# Antibody Fv variants against a metal-dependent transcriptional regulator

The target was a metal-dependent transcriptional regulator from Eubacteriales.

Target sequence: MRTFVNESAENYLETILILSKKLPVVRSVDIANELGFTKPSVSVAMKNLRQKNQITVTDSGFIYLTDSGKEIAEMIYERHRILSELLISLGVPEDIATQDACRIEHVISAESFDAVKKAIRRCREREDSAPVNPSASPATSTQS

Starting heavy (HC) and light (LC) variable domains, each numbered sequentially: VH: QITLKESGPTLVKPTQTLTLTCTFSGFPWTHSLIQMSWIRQPPGKALEWLASIYLKDTKLYNPSLKSRLTVTKDTSKNQVVLTMTNMDPVDTATYYCARSLMSAADYWGQGTLVTVSS VL: DIQMTQSPSSLSTSVGDRVTITCRASQDISEYLAWYQQKPGKAPKLLIYDADALRSGVASRFSGSGSGTDFTFTISSLQPEDVATYFCQQYYNMSTTFGQGTKLEIK

Structure prediction before any mutation:
């Protein structure tokens, strides 16, 4: 299993979100341990996120997502969830699908990801409907 | 009409291996996002997801049970098979086969009660 | 694992009453929550998915709302055939989990 994770701002925000669900407070050392990055690299990243108003840091060093930081982190996690299952459904082994989803989630456009979500919803709507005339293909008859 | 039916032994002894078969009909399994899942319900307790399998043969397992579970399929027979090793009396439950999309299960079998005792 | 906690654990009320059941997730699960009805001796039936989307063919007296950690399932006017146990399910991650259920009875 690869441990490589990119140092993008989005990756840090997503990590803060995940850790905040496991820990009573999140500190830079917790982020460094989770990502396997150096403490100085994490410290620089936290300063940059703070300057962008994506996190706050208390006097005690406790890190919280702002509303804008949380919005980004939740968006990235949703992309991870949907892209991982999409790849798994296409036959990609889970560990590879998860690793590739981690890469794709940061670079996919909002427009492309929205199209993926719409395609999934159309699939569910099609499966909820009564079958139509047997001569119609399920894939073609439900494209509207 | 979509139907799913579980079959297999209703009584197994501790340490034995359970094998259950789900036979489905009424839908063509042609969409990659459709998964077939095994879910159990111990008497009076919550449902517990066990395993899922996709059309392309990728599989997901409940991490707490993964070492004991195997799910396979034979699409030519419309069958999904669950194998669970080293059965214990705490594994007594009704075992359900379900069809799911994004893990929400829209069609369920009637379930089969499997009792694990000496 | 994401724990799903339902309340109340049981509820007894009258035909025609409004019924409210809540489900709380141990973490933010966005809208990735489903509600099921399970009658004694029967398999669960999916009523609501994505927190508020009513499945085709399900009676309009059933509804769901919420996002994040707190979710509500409502029966606007209880009918005799609605006696059942109701479960929530999260699918925010692929290791899906279910609530313990709320048993609904008629007085």
């Amino acid at each position: 299993m690869r441990t490589f994770v990119n140092e993008s701002a989005e990756n840090y925000l997503e990590t803060i979100l995940i850790l905040s669900k496991k820990l009573p407070v999140v500190r830079s050392v917790d982020i460094a341990n989770e990502l396997g990055f150096t403490k100085p690299s994490v410290s620089v990243a936290m300063k940059n996120l703070r300057q962008k108003n994506q996190i706050t840091v208390t006097d005690s060093g406790f890190i919280y997502l702002t509303d804008s930081g949380k919005e980004i982190a939740e968006m990235i996690y949703e992309r991870h969830r949907i892209l991982s299952e999409l790849l798994i459904s296409l036959g990609v082994p889970e560990d590879i699908a998860t690793q590739d989803a981690c890469r794709i989630e940061h670079v996919i456009s909002a427009e492309s990801f929205d199209a993926v979500k719409k395609a999934i919803r159309r699939c569910r709507e099609r499966e909820d409907s009564a079958p139509v005339n047997p001569s119609a293909s399920p894939a073609t008859s439900t494209q509207s | 009409q979509i139907t799913l039916k579980e079959s297999g032994p209703t009584l197994v002894k501790p340490t034995q291996t359970l094998t259950l078969t789900c036979t489905f009909s009424g839908f063509p399994w042609t969409h990659s996002l459709i998964q077939m899942s095994w879910i159990r319900q111990p008497p009076g307790k919550a449902l517990e997801w066990l395993a899922s399998i996709y059309l392309k043969d990728t599989k997901l397992y409940n991490p707490s049970l993964k070492s004991r579970l195997t799910v396979t399929k034979d699409t030519s027979k419309n069958q999904v098979v669950l194998t669970m090793t080293n059965m214990d009396p705490v594994d007594t439950a009704t075992y359900y086969c379900a069809r799911s999309l994004m893990s929400a299960a829209d069609y369920w079998g009637q379930g089969t009660l499997v009792t694990v005792s000496s | 694992d994401i724990q799903m906690t339902q309340s109340p654990s049981s509820l007894s009320t009258s035909v025609g009453d409004r019924v409210t059941i809540t489900c709380r997730a141990s973490q933010d699960i966005s809208e990735y929550l489903a509600w099921y009805q399970q009658k004694p001796g029967k398999a669960p039936k999916l009523l609501i998915y994505d927190a508020d989307a009513l499945r085709s063919g399900v009676a309009s007296r059933f509804s769901g709302s919420g996002s994040g950690t707190d979710f509500t399932f409502t029966i606007s006017s209880l009918q005799p055939e609605d006696v059942a146990t109701y479960f929530c399910q999260q699918y925010y991650n692929m290791s899906t989990t279910f609530g313990q259920g709320t048993k609904l009875e008629i007085k």

All structures and outcomes below were predicted by a structural model and were not verified by measurement.

## HC CDR2 and the region around LC CDR2

Trial 1 made HC Y54T/K56H in the starting design, the initial template. HC Tyr54 had hydrogen-bonded to target Glu85 and lain against Glu85, Ile88 and Ser89, while HC Lys56 had touched target Leu90 and Gly91. Relative to the template, the variant was predicted to bind far worse. It could not be placed reliably, perhaps because threonine was too short to replace the ring against the helix.

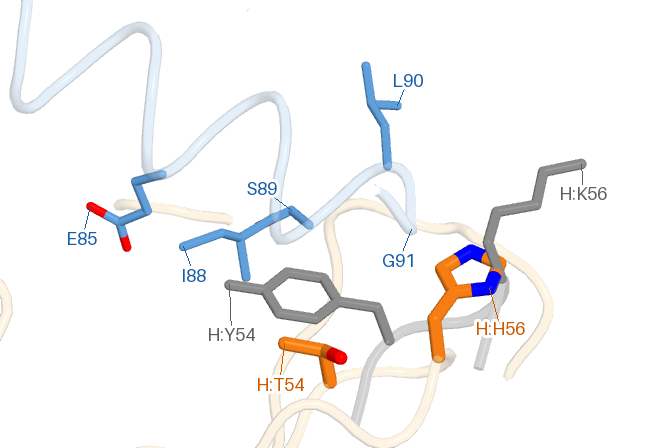
HC Y54T/K56H, with old side chains in gray, new ones in orange, and target Glu85, Ile88, Ser89, Leu90 and Gly91 in blue. The close-ups each come from a single predicted structure, whose polar contacts are dashed; the text counts only contacts that most of the models share.

Trial 2 made LC Y49H, at a framework tyrosine resting against target Arg124. The variant was modelled as binding about as well as the template, which was kept. Histidine held the same contact, and LC Asp28 reached target Lys21. A smaller ring apparently sufficed here.

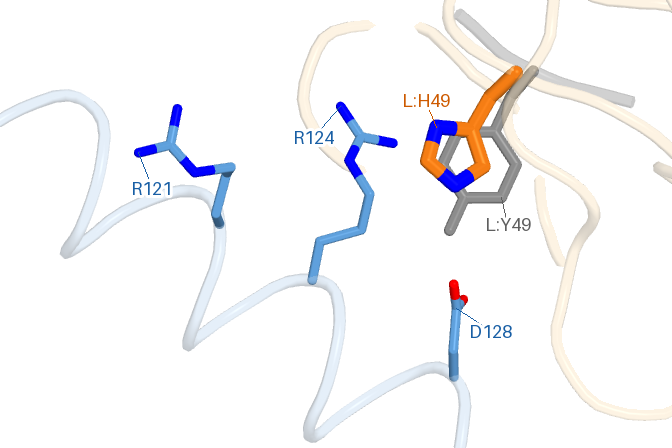
LC Y49H with target Arg121, Arg124 and Asp128.

Trial 3 made HC Y54K/L60P, replacing the tyrosine at target Glu85 and a leucine touching target Ile88 and Glu94. Per the model, the pair greatly lowered affinity. No dependable pose emerged. Lysine could in principle have paired with the glutamate but lacked the ring's flat surface, and proline may have distorted the backbone.

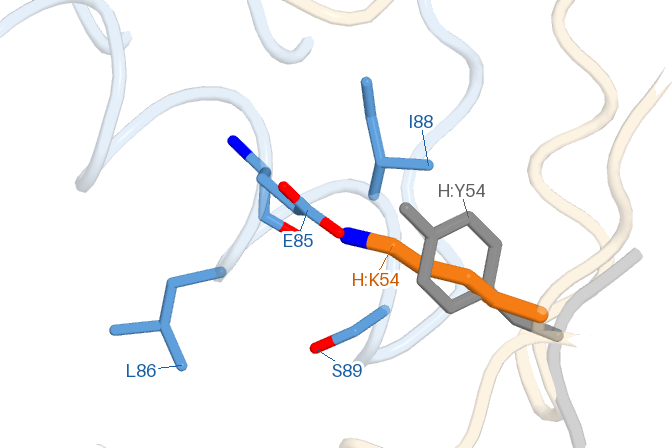
HC Y54K, overlaid on the template's pose, with target Glu85, Leu86, Ile88 and Ser89.

Trial 4 made LC D50N/Y92F. LC Asp50 had formed a salt bridge with target Arg121, and LC Tyr92 had leaned on target Tyr77 while its backbone hydrogen-bonded to target Arg81. According to the structural model, binding was essentially unaffected, and the template stayed. Asparagine found no lasting partner, whereas phenylalanine preserved the tyrosine's contacts. Neither the salt bridge nor the hydroxyl seemed essential.

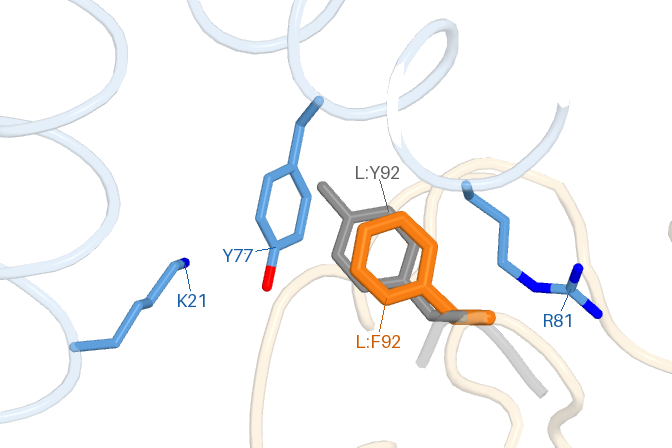
LC Y92F with target Lys21, Tyr77 and Arg81.

Trial 5 combined HC L33I with LC R55K. HC Leu33 had only grazed target Leu86, Ser89 and Ile120, and LC Arg55 had rested against target Asp128. Predicted binding rose, and the variant became the template. Isoleucine fitted against target Glu85, Ser89, Ile120 and Cys123, while lysine formed a salt bridge with target Asp128. HC Leu101 gained target Ile120, and HC Met102 traded target Glu85 for Ile82. Closer packing, charge pairing or both could have helped.

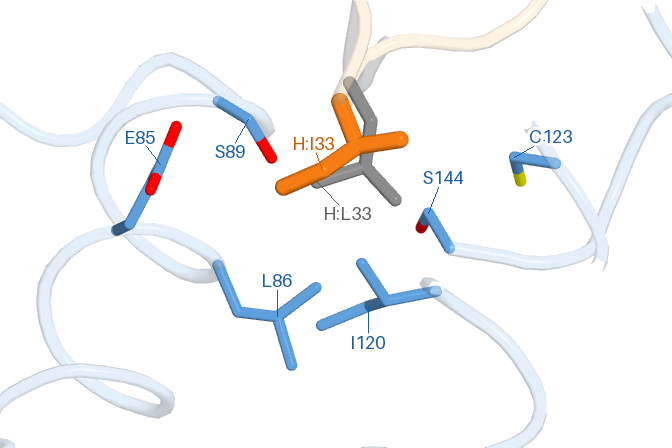
HC L33I with target Glu85, Leu86, Ser89, Ile120 and Cys123.

## The CDR3 loops and their CDR1 neighbors

Trial 6 combined HC M102E with LC Y91D. HC Met102 had sat against target Ile82 and Ile120, and the LC Tyr91 backbone had hydrogen-bonded to target Arg81. These changes were expected to lower affinity sharply. The model settled on no clear complex. Burying a carboxylate between isoleucines was a plausible cost, though losing the LC ring may also have mattered.

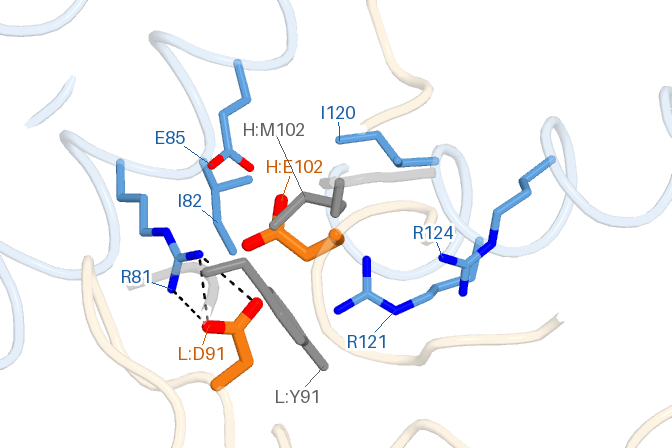
HC M102E and LC Y91D with target Arg81, Ile82, Glu85, Ile120, Arg121 and Arg124.

Trial 7 made LC N93D, where asparagine had brushed target Tyr77 and Arg81. Predicted binding was about the same as the template's, and the change was dropped. Aspartate remained just as peripheral, while LC Asp28 came against target Glu74. The new charge formed no salt bridge with target Arg81, which probably explained its lack of effect.

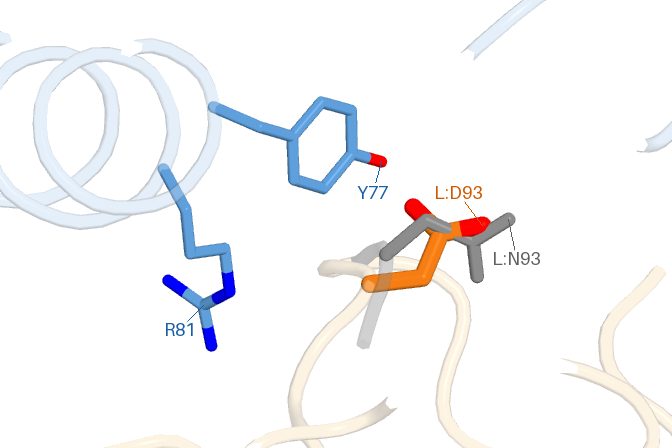
LC N93D with target Tyr77 and Arg81.

Trial 8 combined HC S32Y with LC Y32D. HC Ser32 had lightly touched target Ser89 and Leu90, and LC Tyr32 had both packed against and hydrogen-bonded to target Glu78. The variant was modelled as binding worse. The new tyrosine covered target Leu86, Ser89 and Leu90, and aspartate formed a salt bridge with target Arg81. However, the binder shifted, and target Glu85 lost its hydrogen bond to HC Gln35 and its packing with HC Tyr54. The losses apparently outweighed the gains.

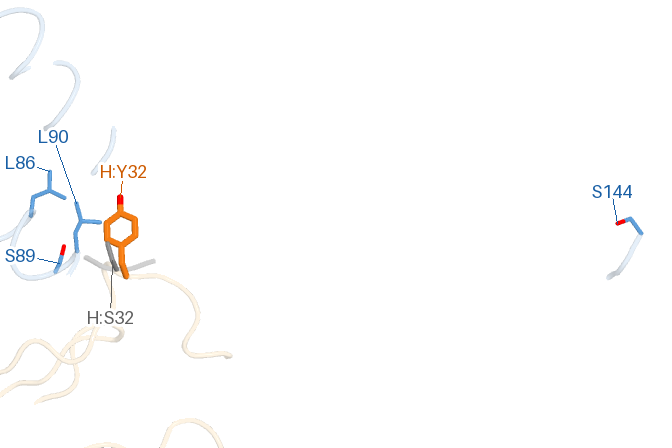
HC S32Y with target Leu86, Ser89 and Leu90.

Trial 9 made LC Y92L, at the tyrosine that touched target Tyr77 and bonded through its backbone to target Arg81. Per the model, this boosted affinity, and it was carried forward. Leucine kept those interactions and also packed against the arginine. Nearby, LC Glu31 formed a salt bridge with target Lys117, and LC Asn93 hydrogen-bonded to target Tyr77. A side chain more compact than tyrosine or phenylalanine may have let the LC loops settle closer.

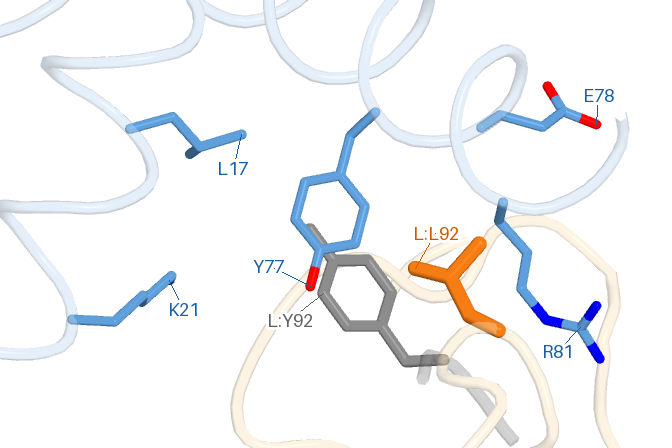
LC Y92L with target Leu17, Lys21, Tyr77, Glu78 and Arg81.

Trial 10 combined HC M102Y with LC N93Y, replacing the methionine at target Ile82 and Ile120 and the asparagine bonded to target Tyr77. Computed binding dropped steeply. HC Tyr102 kept target Ile120 and hydrogen-bonded to Ser89 but left Ile82, while LC Tyr93 lay against target Lys21 and Tyr77 without a hydrogen bond. The binder moved, costing HC Ile33 and HC Tyr54 some packing. One or both rings were probably too bulky.

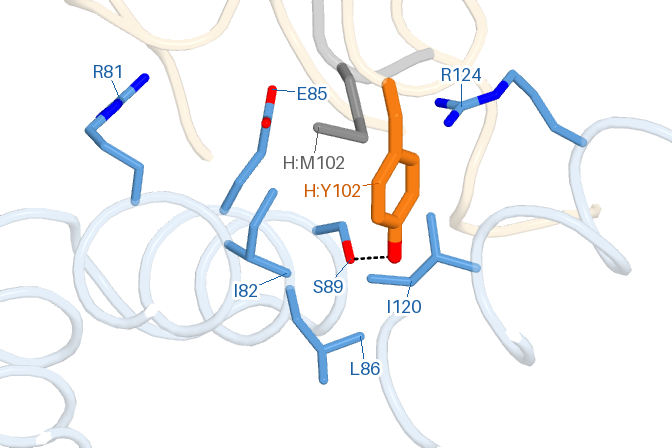
HC M102Y with target Ile82, Glu85, Leu86, Ser89 and Ile120.

## The HC loops across the target helices

Trial 11 made HC I33L, where isoleucine had touched target Glu85, Ile120 and Cys123. This was expected to leave affinity roughly intact, and the template kept isoleucine. Leucine retained only target Cys123, but HC Met102 reached target Glu85 and LC Asp50 paired with target Arg124, possibly compensating. This hinted that LC R55K had mattered more in trial 5, although the template had since changed.

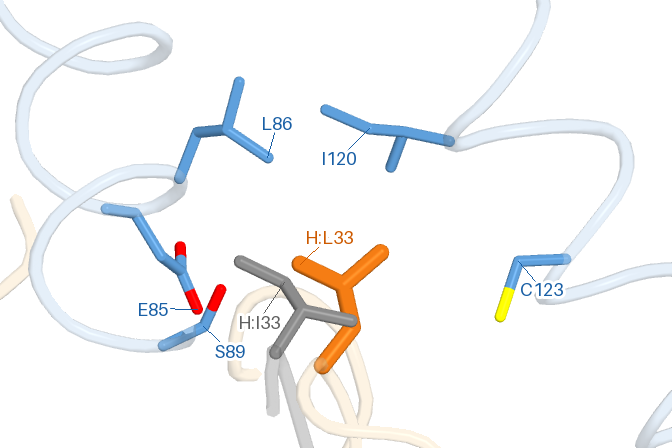
HC I33L with target Glu85, Leu86, Ser89, Ile120 and Cys123.

Trial 12 combined HC Y54D with LC L92Y. HC Tyr54 had covered target Glu85, Ile88 and Ser89, and LC Leu92 had met target Tyr77 and Arg81. According to the structural model, binding decreased greatly. No trustworthy placement was found. Earlier templates had docked with LC Tyr92, so the likelier cause was exchanging the HC ring for an acid beside target Glu85.

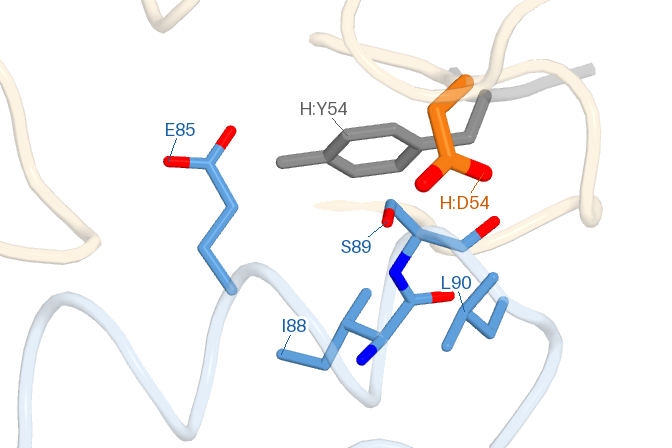
HC Y54D, overlaid on the template's pose, with target Glu85, Ile88, Ser89 and Leu90.

Trial 13 made HC H31I/Q35K. The histidine had hydrogen-bonded to target Arg126, and the glutamine to target Glu85. The variant was predicted to bind about like the template and was not kept. Isoleucine only skimmed target Glu127, while lysine formed a salt bridge with target Glu85. That bridge may have offset the lost hydrogen bonds, including the one from the HC Leu101 backbone to target Arg124.

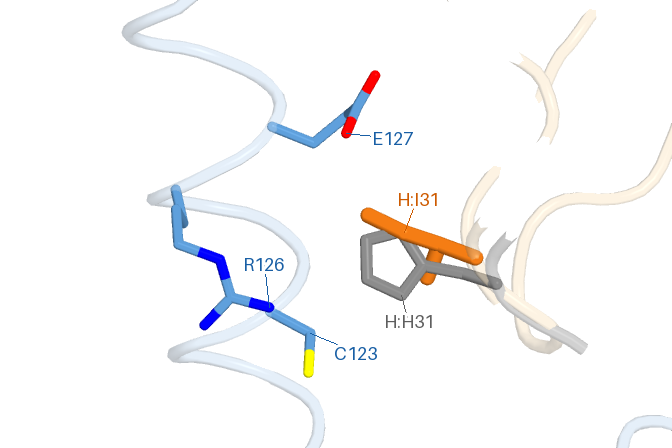
HC H31I with target Cys123, Arg126 and Glu127.

Trial 14 made HC L101Q/Y107N. HC Leu101 had nestled against target Ile120, Cys123 and Arg124, bonding to the arginine through its backbone, while HC Tyr107 had no consistent target contact. The pair made modelled binding worse. Glutamine added a hydrogen bond to the target Arg124 backbone but abandoned Ile120 and Cys123, and asparagine stayed unengaged. Lost hydrophobic packing was the likely cost, though an indirect effect of HC Y107N remained possible.

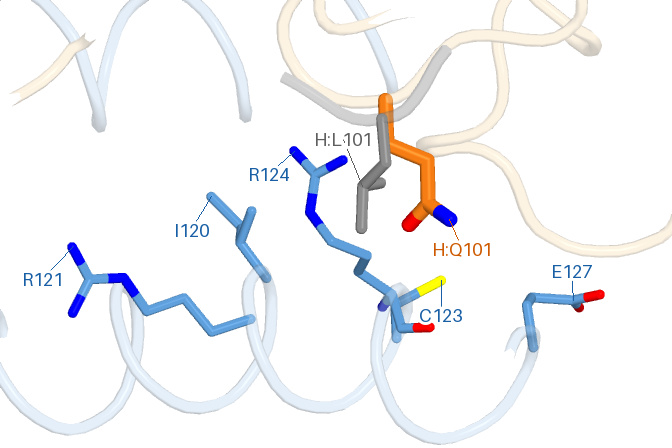
HC L101Q with target Ile120, Arg121, Cys123, Arg124 and Glu127.

Trial 15 made HC H31N/A104L, replacing the histidine bonded to target Arg126 and an alanine that scarcely reached target Arg124. Per the model, affinity rose, and both changes were kept. Asparagine hydrogen-bonded to target Glu127, while leucine still made only glancing contact. HC Leu101 gained target Glu127 and HC Met102 gained target Glu85 and Leu86, although HC Ile33 and HC Gln35 lost contacts. These shifts did not reveal which change was responsible.

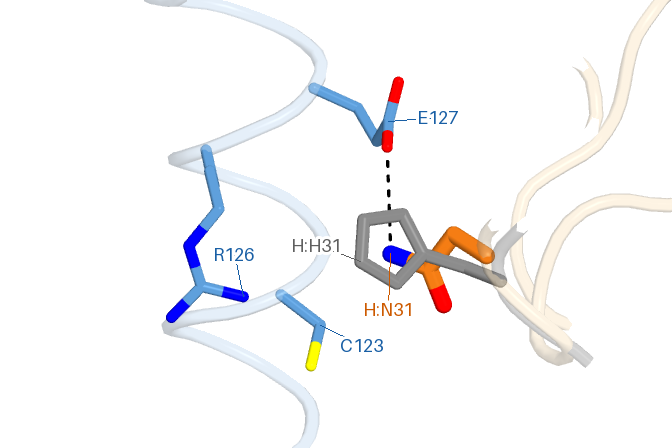
HC H31N with target Cys123, Arg126 and Glu127.

## The whole interface

The best design carried HC H31N/L33I/A104L and LC R55K/Y92L. It was predicted to bind far better than the start, with a confidently modelled interface.

Final sequence: VH: QITLKESGPTLVKPTQTLTLTCTFSGFPWTNSIIQMSWIRQPPGKALEWLASIYLKDTKLYNPSLKSRLTVTKDTSKNQVVLTMTNMDPVDTATYYCARSLMSLADYWGQGTLVTVSS VL: DIQMTQSPSSLSTSVGDRVTITCRASQDISEYLAWYQQKPGKAPKLLIYDADALKSGVASRFSGSGSGTDFTFTISSLQPEDVATYFCQQYLNMSTTFGQGTKLEIK

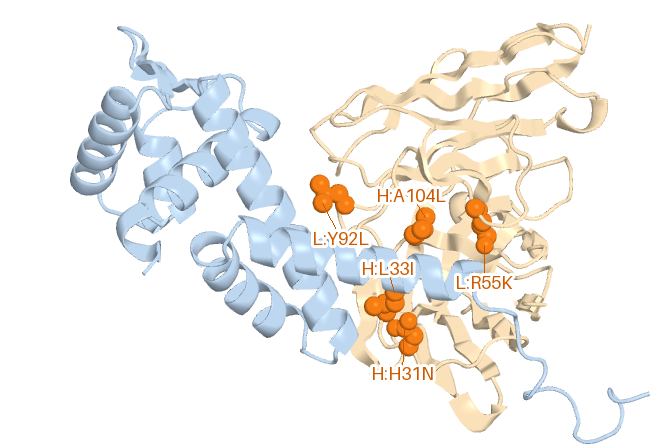
The final complex, with the target pale blue, the binder pale orange and side chains differing from the start as orange spheres.

The predictions favored tyrosine at HC 54 against target Glu85, Ile88 and Ser89, leucine at HC 101 beside target Arg124, and flexible, nonpolar methionine at HC 102 against target Ile120. These preferences were inferred from paired changes. The only gain isolated to a single change came from compact leucine at LC 92, beside target Tyr77 and Arg81. Improved variants also offered polar partners to target Glu127 and Asp128, through HC Asn31 and LC Lys55.

Conservative changes at HC 33 and LC 49, 50 and 93 made little predicted difference. The model disfavored variants that removed the HC Tyr54 ring, put polar or bulky residues at HC 101 or 102, or replaced LC Tyr32 or LC Tyr91 with an acid. New hydrogen bonds and salt bridges did not reliably repay lost packing against the target helices.